The starting design was a 67-residue minibinder of four helices, set against a bacterial peroxiredoxin. Everything described here was computed rather than measured, with both the structures and the effects on binding coming from a model's predictions.

Target sequence: MAPDFVLPSVSGEKIYLSQFHGKKNVVISFVPAAWTPVCSEQWPGYNIVRDVFSETDAVLLGISVDNIPTLHAWTNEMGKVWFHVLSDFWPHGAVAKTYGVLRSNGTAERALFIIDKEGVIRFIQVSDVNKKPDPSVCATQLRKLEKK

Starting binder: SELEEFMKINKEAYIKIFGEEKGEEMYREEAKPYEEHYKDVENKEEYEKEFFENLGIDLETFKKMFQ

Co-folded model of the target and the binder:
């Protein structure tokens, strides 16, 4: 079972993982920090596979340890993203730590978790923080969930 | 201090993004633990250093985001 959490979003909403239980598959994309080249390429890359999320009843939660004003400014600069952007700033990195992906320098690993509608983690990918992961991996894994 | 300047700019940023009522509410949720803890800290310079390390950006970079 994936640990539950609540985090503030750049929209002003509080997002609970548990709000999607029984309703949506959940993809969590942890990134180390806003305003870095790899992160700035990674999250807009999910626009390419947006339709797969609707086809598989899935939502995307992008999480970093930055505070809300930083994330809001960053997401506006990169262009509008269609998914929830959540701040794991306070308590600092607590959700990343619970998921085992908080680095010793206080930033998150570049990590992807895919959680099914029953709250079970079905796929984990931890990537090189200096290399953009392939967004098609996410699409492939979501389609596998629907076939099972 | 840099932390005090950050907190002022941070509050203004929340208000600009979400409006005065909601922005202040969200700012207070983030800021309250720091304000309560900072009052009792003996080494304010070390506390500020750790705070900005956790923030992940320096004050000048944060200020540029809201120009």

Helix 1 of the binder lay along the target's I68, P69 and H72, with a hydrogen bond to N67 in a neighbouring loop. Helices 2 and 3 gathered around an aromatic target loop carrying F89, W90 and H92, and helix 2 also reached the target's G12 and K14. Helix 4 rested on the target's W35, P69 and T70. Each candidate was compared with the parent sequence, meaning the best design up to that point.

The first candidate carried Y14H in helix 1, where the tyrosine had packed against the target's I68 and P69. In silico, the mutation left affinity about the same, and it was not kept. Histidine still met P69 but no longer I68, and the binder's Y34 lost contact with the target's F89. Neither contact seemed essential here.

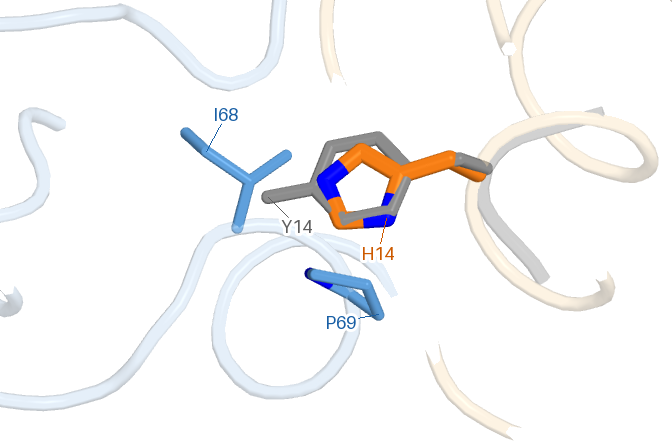
Y14H beside the target's I68 and P69, with the old side chain in gray, the new one in orange and target residues in blue. Each close-up shows one of several predicted models, with close polar atoms joined by dashes; a bond that most other predictions lack is treated as absent in the text.

Y14F removed just the hydroxyl from that same tyrosine. The model classed this mutant as affinity-neutral, so the parent sequence stood. Phenylalanine retained the packing on the target's I68 and P69, although Y34 again left F89. The hydroxyl probably contributed little.

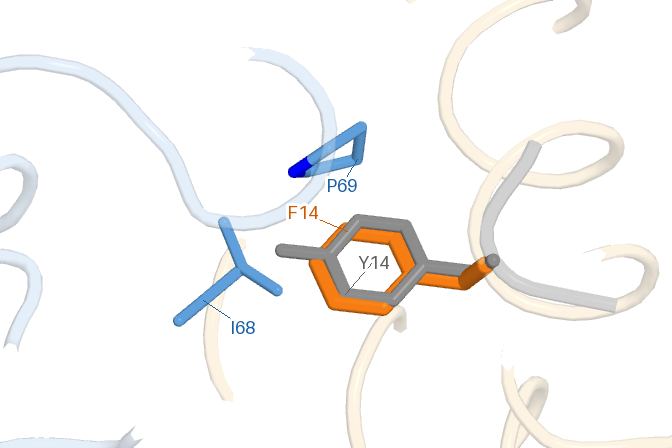
Y14F with the target's I68 and P69.

F62Y added a hydroxyl to a helix 4 ring that had packed on the target's P69. The predicted hold on the target became tighter, and this candidate became the parent sequence. Y62 traded that packing for a hydrogen bond to the target's N67. Meanwhile the binder's N10 lost its own bond to N67, and E30 and Y34 stopped packing on the target's F89. An asparagine amide can both donate and accept hydrogen bonds, and the tyrosine hydroxyl may have suited it well enough to outweigh those losses.

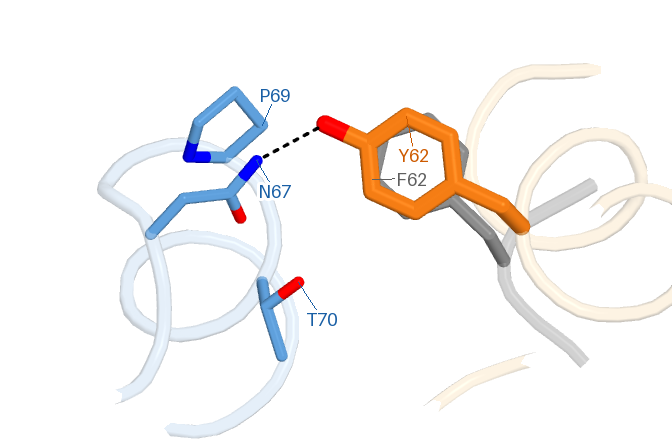
F62Y with the target's N67, P69 and T70.

F18D put aspartate in helix 1 where phenylalanine had lain against the target's V10, S11, G12 and I68. In silico, affinity fell sharply, and the mutation was dropped. The model could no longer place the binder with confidence. A short, charged side chain was probably a poor substitute for a broad ring covering valine and isoleucine, since burying a carboxylate means stripping away its water.

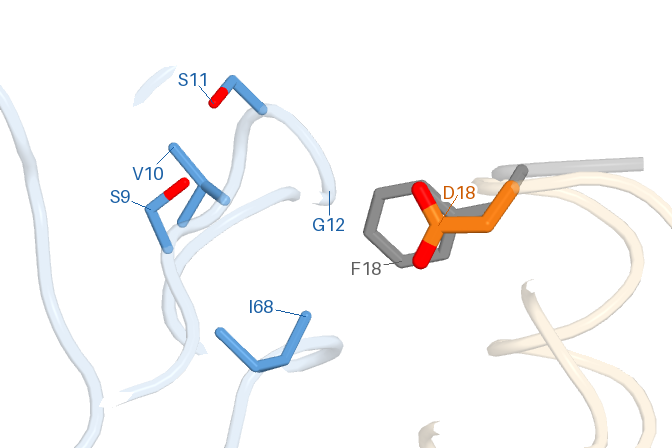
F18D with the target's S9, V10, S11, G12 and I68.

Another candidate combined Y14I, E30A, Y34W and L55A. Y14 had packed on the target's I68 and P69, Y34 on W90 and L55 on F89, while E30 only grazed N67, I68, S87 and W90. The set was predicted to be affinity-reducing and was discarded. The binder shifted, with I14 packing only on P69, W34 staying on W90 and both alanines making marginal contact. The binder's N54 and M65 also came away from the target's H92 and T70. Smaller side chains may have loosened the fit, but no single mutation could be blamed.

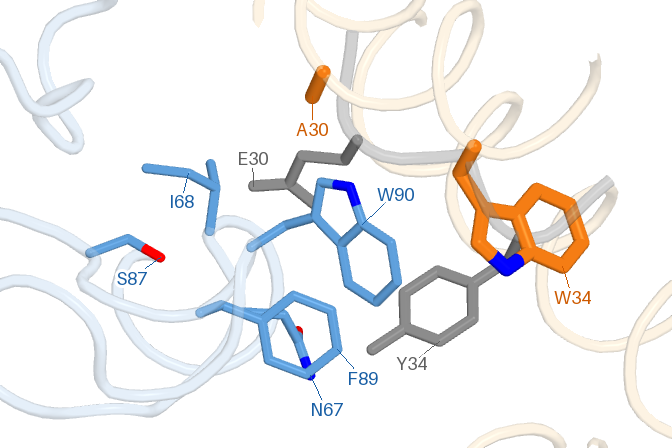
E30A and Y34W with the target's N67, I68, S87, F89 and W90.

M65V shortened a helix 4 side chain that had rested on the target's T70. The modelled grip was looser, so methionine stayed. Valine found no stable partner, and the design lost ground even though N10 regained its bond to the target's N67 and F66 picked up A73. Methionine's reach likely mattered, and valine, branched close to the backbone, is also less comfortable in a helix.

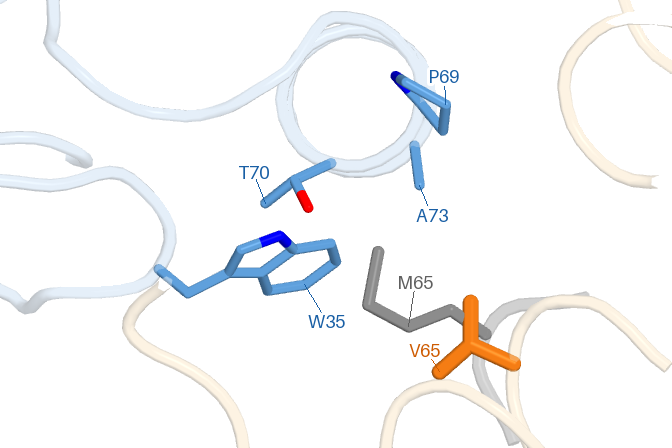
M65V with the target's W35, P69, T70 and A73.

Y14R, F18I, N54R and Y62P were tried together. They replaced the helix 1 rings on the target's I68, P69 and V10 to G12, the asparagine against H92, and the tyrosine bonded to N67. In silico, the combination lowered affinity greatly, and none of it was retained. No reliable binding arrangement emerged. Losing so much aromatic surface and putting proline into a helix were both plausible causes, which this candidate could not separate.

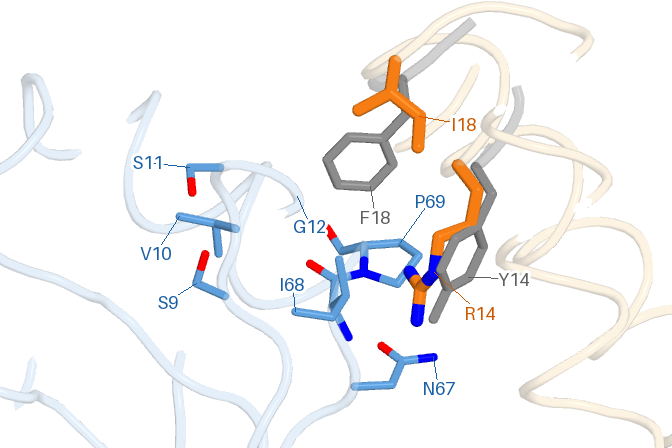
F18I and Y14R, laid onto the parent's pose, with the target's S9, V10, S11, G12, N67, I68 and P69.

L55S placed a small polar residue in helix 3, where leucine had packed on the target's F89. Its computed classification was affinity-neutral, and leucine remained. Serine still touched F89, and the binder's Y34 and I57 joined it there, while N54 exchanged packing on the target's H92 for a hydrogen bond involving backbone. The neighbours appeared able to make up for the missing bulk.

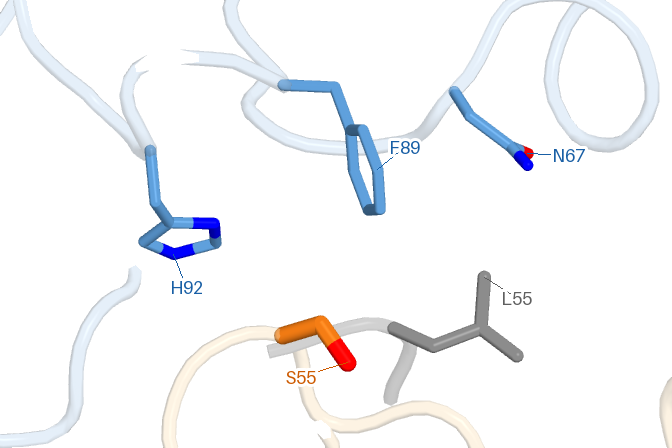
L55S with the target's N67, F89 and H92.

E30H changed the helix 2 glutamate that had brushed the target's N67, I68, S87 and W90. The predicted hold loosened, and the parent sequence was unchanged. Histidine settled against the target's P8 instead. The binder's Y34 and H37 gained packing on F89 and W90, respectively, but M65 lost T70. Glutamate's length or charge may have suited this spot, though its faint contacts offered no clear explanation.

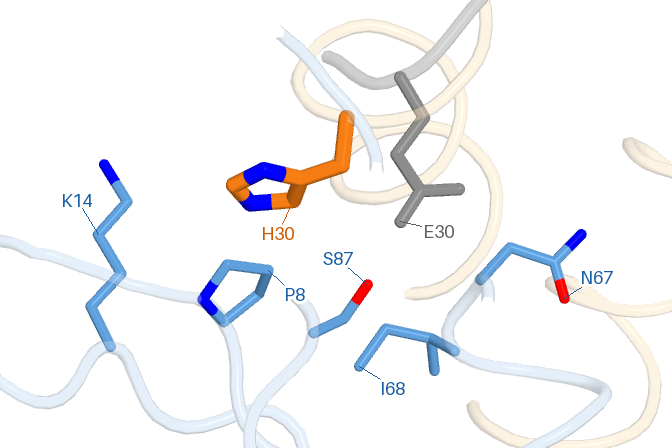
E30H with the target's P8, K14, N67, I68 and S87.

H37E lay further along helix 2, at a histidine with no lasting contact on the target. In silico, it raised affinity, and it joined F62Y in the parent sequence. E37 itself only skimmed the target's W90, but the binder's N10 recovered its bond to N67, E30 packed on F89 and F51 packed on W90. The benefit may therefore have been indirect, through better seating of the surrounding residues.

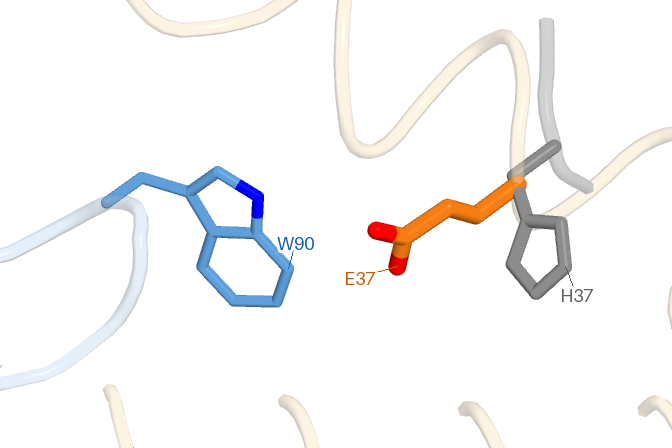
H37E with the target's W90.

N10D gave a negative charge to the helix 1 residue that was hydrogen-bonded to the target's N67. The mutant was predicted to be affinity-neutral and was not adopted at this step. Aspartate kept the bond, presumably because it is nearly the same shape as asparagine and can still accept a hydrogen from the target's amide.

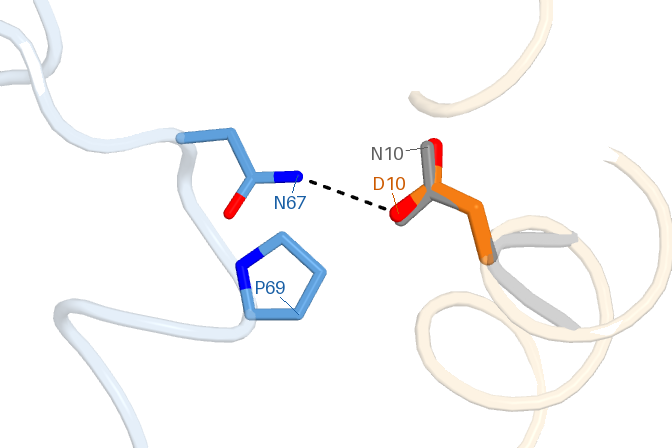
N10D with the target's N67 and P69.

I57S altered a binder loop residue that had packed on the target's T70. The modelled hold was neither tighter nor looser, and the parent sequence stood. Serine made no persistent contact, which suggested that the isoleucine's packing had been dispensable.

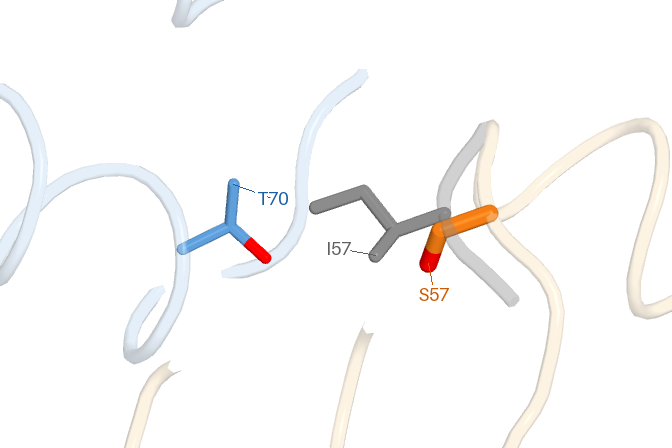
I57S with the target's T70.

The next candidate brought N10D and I57S together with I17Q and F52M. N10 had bonded to the target's N67, I57 had touched T70, and I17 in helix 1 had packed on P69 and H72, while F52 in helix 3 had no regular partner. In silico, affinity rose, and all four mutations entered the parent sequence. Q17 preserved the isoleucine's packing and added a hydrogen bond to the backbone of P69. D10 held N67, and M52 and S57 made no stable contacts. Elsewhere, the binder's F18, E37 and Y62 gained packing on H72, W90 and N67, respectively. Since N10D and I57S had each been neutral alone, the glutamine's new bond was an attractive explanation, but F52M or the combination could also have been responsible.

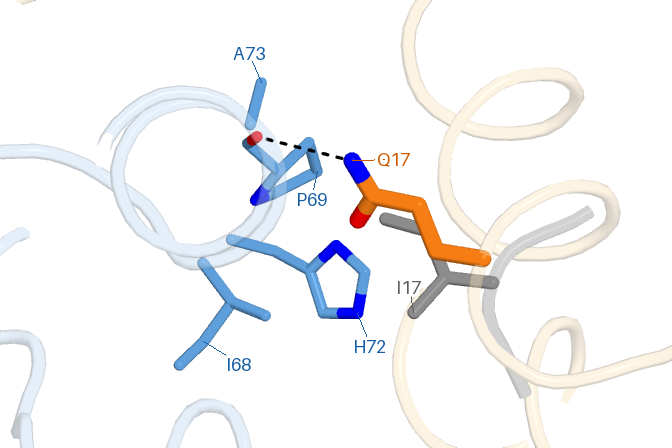
I17Q with the target's I68, P69, H72 and A73.

E30N shortened and neutralized a glutamate that by now was hydrogen-bonded to the target's N67 and packed on F89. The model classed it as strongly affinity-reducing, and it was set aside. Like histidine before it, asparagine ended up on the target's P8. The binder also lost the D10 bond to N67, the E29 salt bridge to the target's K14, and the F51 packing on W90. A long, acidic side chain at position 30 seemed to help keep the wider interface aligned.

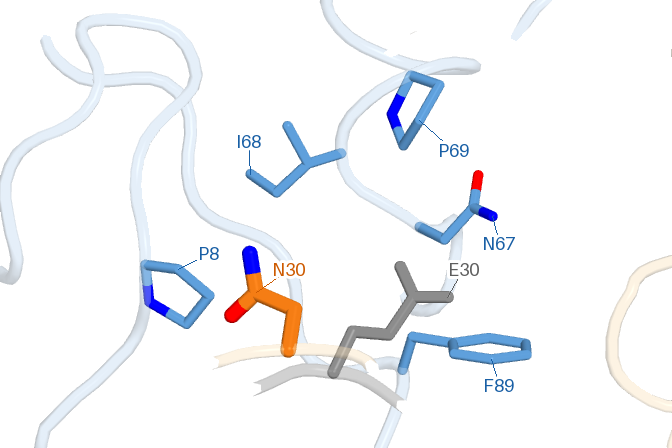
E30N with the target's P8, N67, I68, P69 and F89.

D10V, Y14W, E29A and F51L formed another candidate. D10 had bonded to the target's N67, Y14 had packed on I68 and P69, E29 had paired with K14, and F51 had lain against F89 and W90. The predicted hold was far looser, and the parent sequence was kept. The model found no convincing placement for the binder. Removing hydrogen-bonding and charged groups while resizing hydrophobic ones left several possible causes.

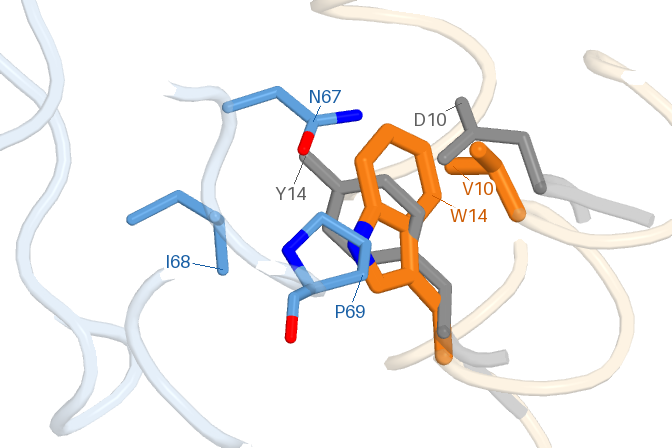
Y14W and D10V, laid onto the parent's pose, with the target's N67, I68 and P69.

A13R, F18Y, E37Y and F51M were also combined. A13 had sat against the target's P69, F18 against V10, I68 and H72, and F51 against F89 and W90, while E37 both packed on W90 and hydrogen-bonded to it. In silico, affinity dropped steeply, and the candidate went no further. Its position on the target was too uncertain to read contacts from. Arginine may have crowded the space that alanine filled, but any of the other mutations could have contributed.

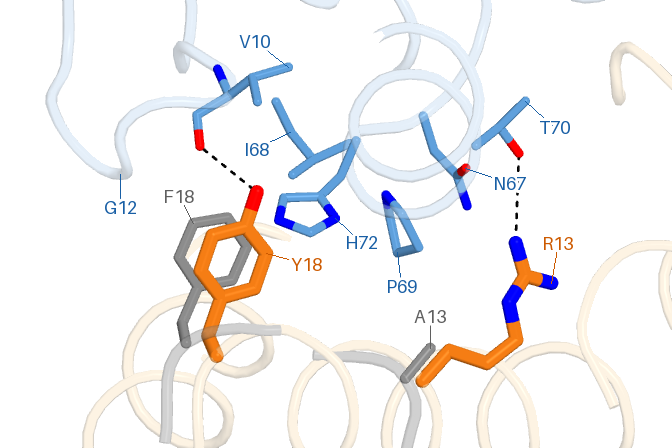
F18Y and A13R with the target's V10, G12, N67, I68, P69, T70 and H72.

Y14H returned alongside E29D, N54L and L55I. Y14 had packed on the target's I68 and P69, E29 had formed the salt bridge to K14, N54 had rested on H92, and L55 had lightly touched N67 and F89. The computed verdict was strongly affinity-reducing, so these were not carried forward. H14 kept only P69, yet D29 preserved the salt bridge, L54 packed on W90 and H92, and both I55 and the binder's F6 packed on F89. These contacts did not explain the decline, especially as Y14H alone had been neutral in the starting design.

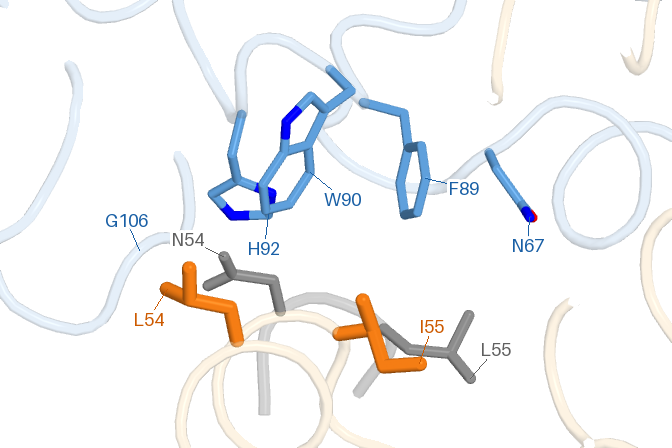
N54L and L55I with the target's N67, F89, W90, H92 and G106.

E53K reversed the charge of a helix 3 residue that had no consistent contact with the target. The predicted hold was essentially unchanged, and glutamate stayed. Lysine just reached the target's S104 and N105, probably too peripheral a touch for either charge to matter.

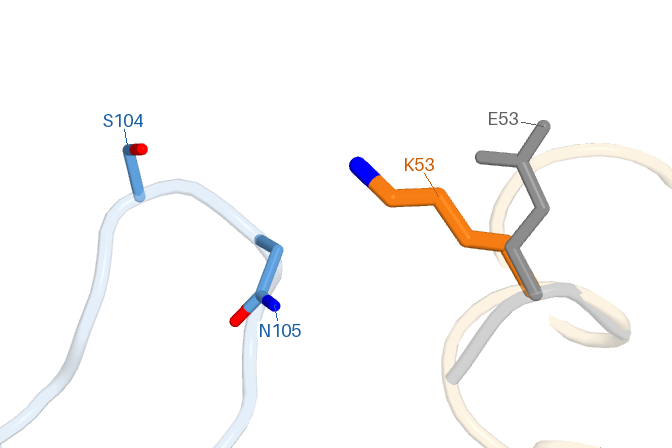
E53K with the target's S104 and N105.

D10V was then tried alone, replacing the aspartate bonded to the target's N67. In silico, it lowered affinity by a wide margin and was rejected. Valine made only glancing contact with N67 and P69. The binder's E30 and Y62 lost their bonds to N67 too, and Y62 its packing there, although F66 gained the target's T70. Asparagine and aspartate had both served at position 10, so a hydrogen-bonding group there likely supported the whole network around N67. This mutation may also have been enough to undermine the earlier combination containing it.

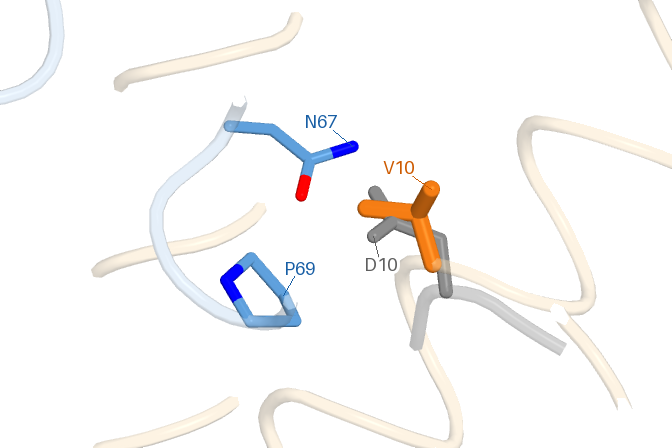
D10V with the target's N67 and P69.

The best design overall carried N10D, I17Q, H37E, F52M, I57S and F62Y. It was predicted to bind far better than the starting design, and its interface was modelled with confidence.

Final binder: SELEEFMKIDKEAYIKQFGEEKGEEMYREEAKPYEEEYKDVENKEEYEKEFMENLGSDLETYKKMFQ

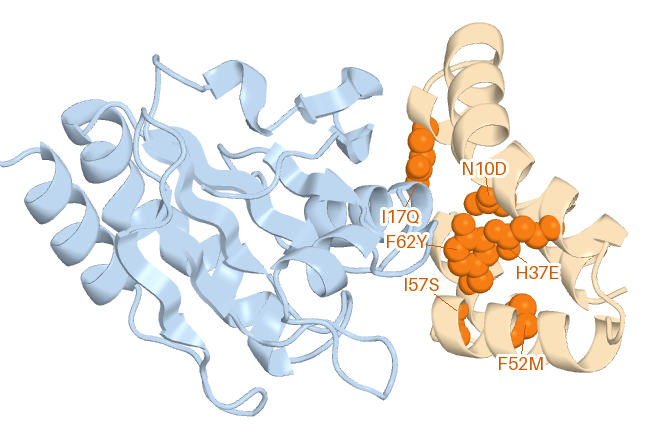
The final complex, with the target in pale blue, the binder in pale orange and the side chains that differ from the start as orange spheres.

For this target, the predictions favored surrounding N67 with hydrogen-bonding partners: aspartate or asparagine at binder position 10, glutamate at 30 and tyrosine at 62. They favored phenylalanine at 18 over the target's V10 and I68, and methionine's reach at 65 toward T70. Position 14 accepted tyrosine, phenylalanine or histidine against P69. Glutamate at 37 was preferred to histidine beside the target's W90. The best design also used Q17 on the P69 backbone, E29 opposite the target's K14 and F51 against F89 and W90, though none of these was tested alone. Binder positions 53, 55 and 57 tolerated the single mutations tried. The predictions argued against valine at 10 or 65, aspartate at 18, and histidine or asparagine at 30, and every candidate that replaced several established interface side chains with little regard to the N67 network or the packing around it was best treated with caution, since added contacts alone did not ensure a tighter predicted hold.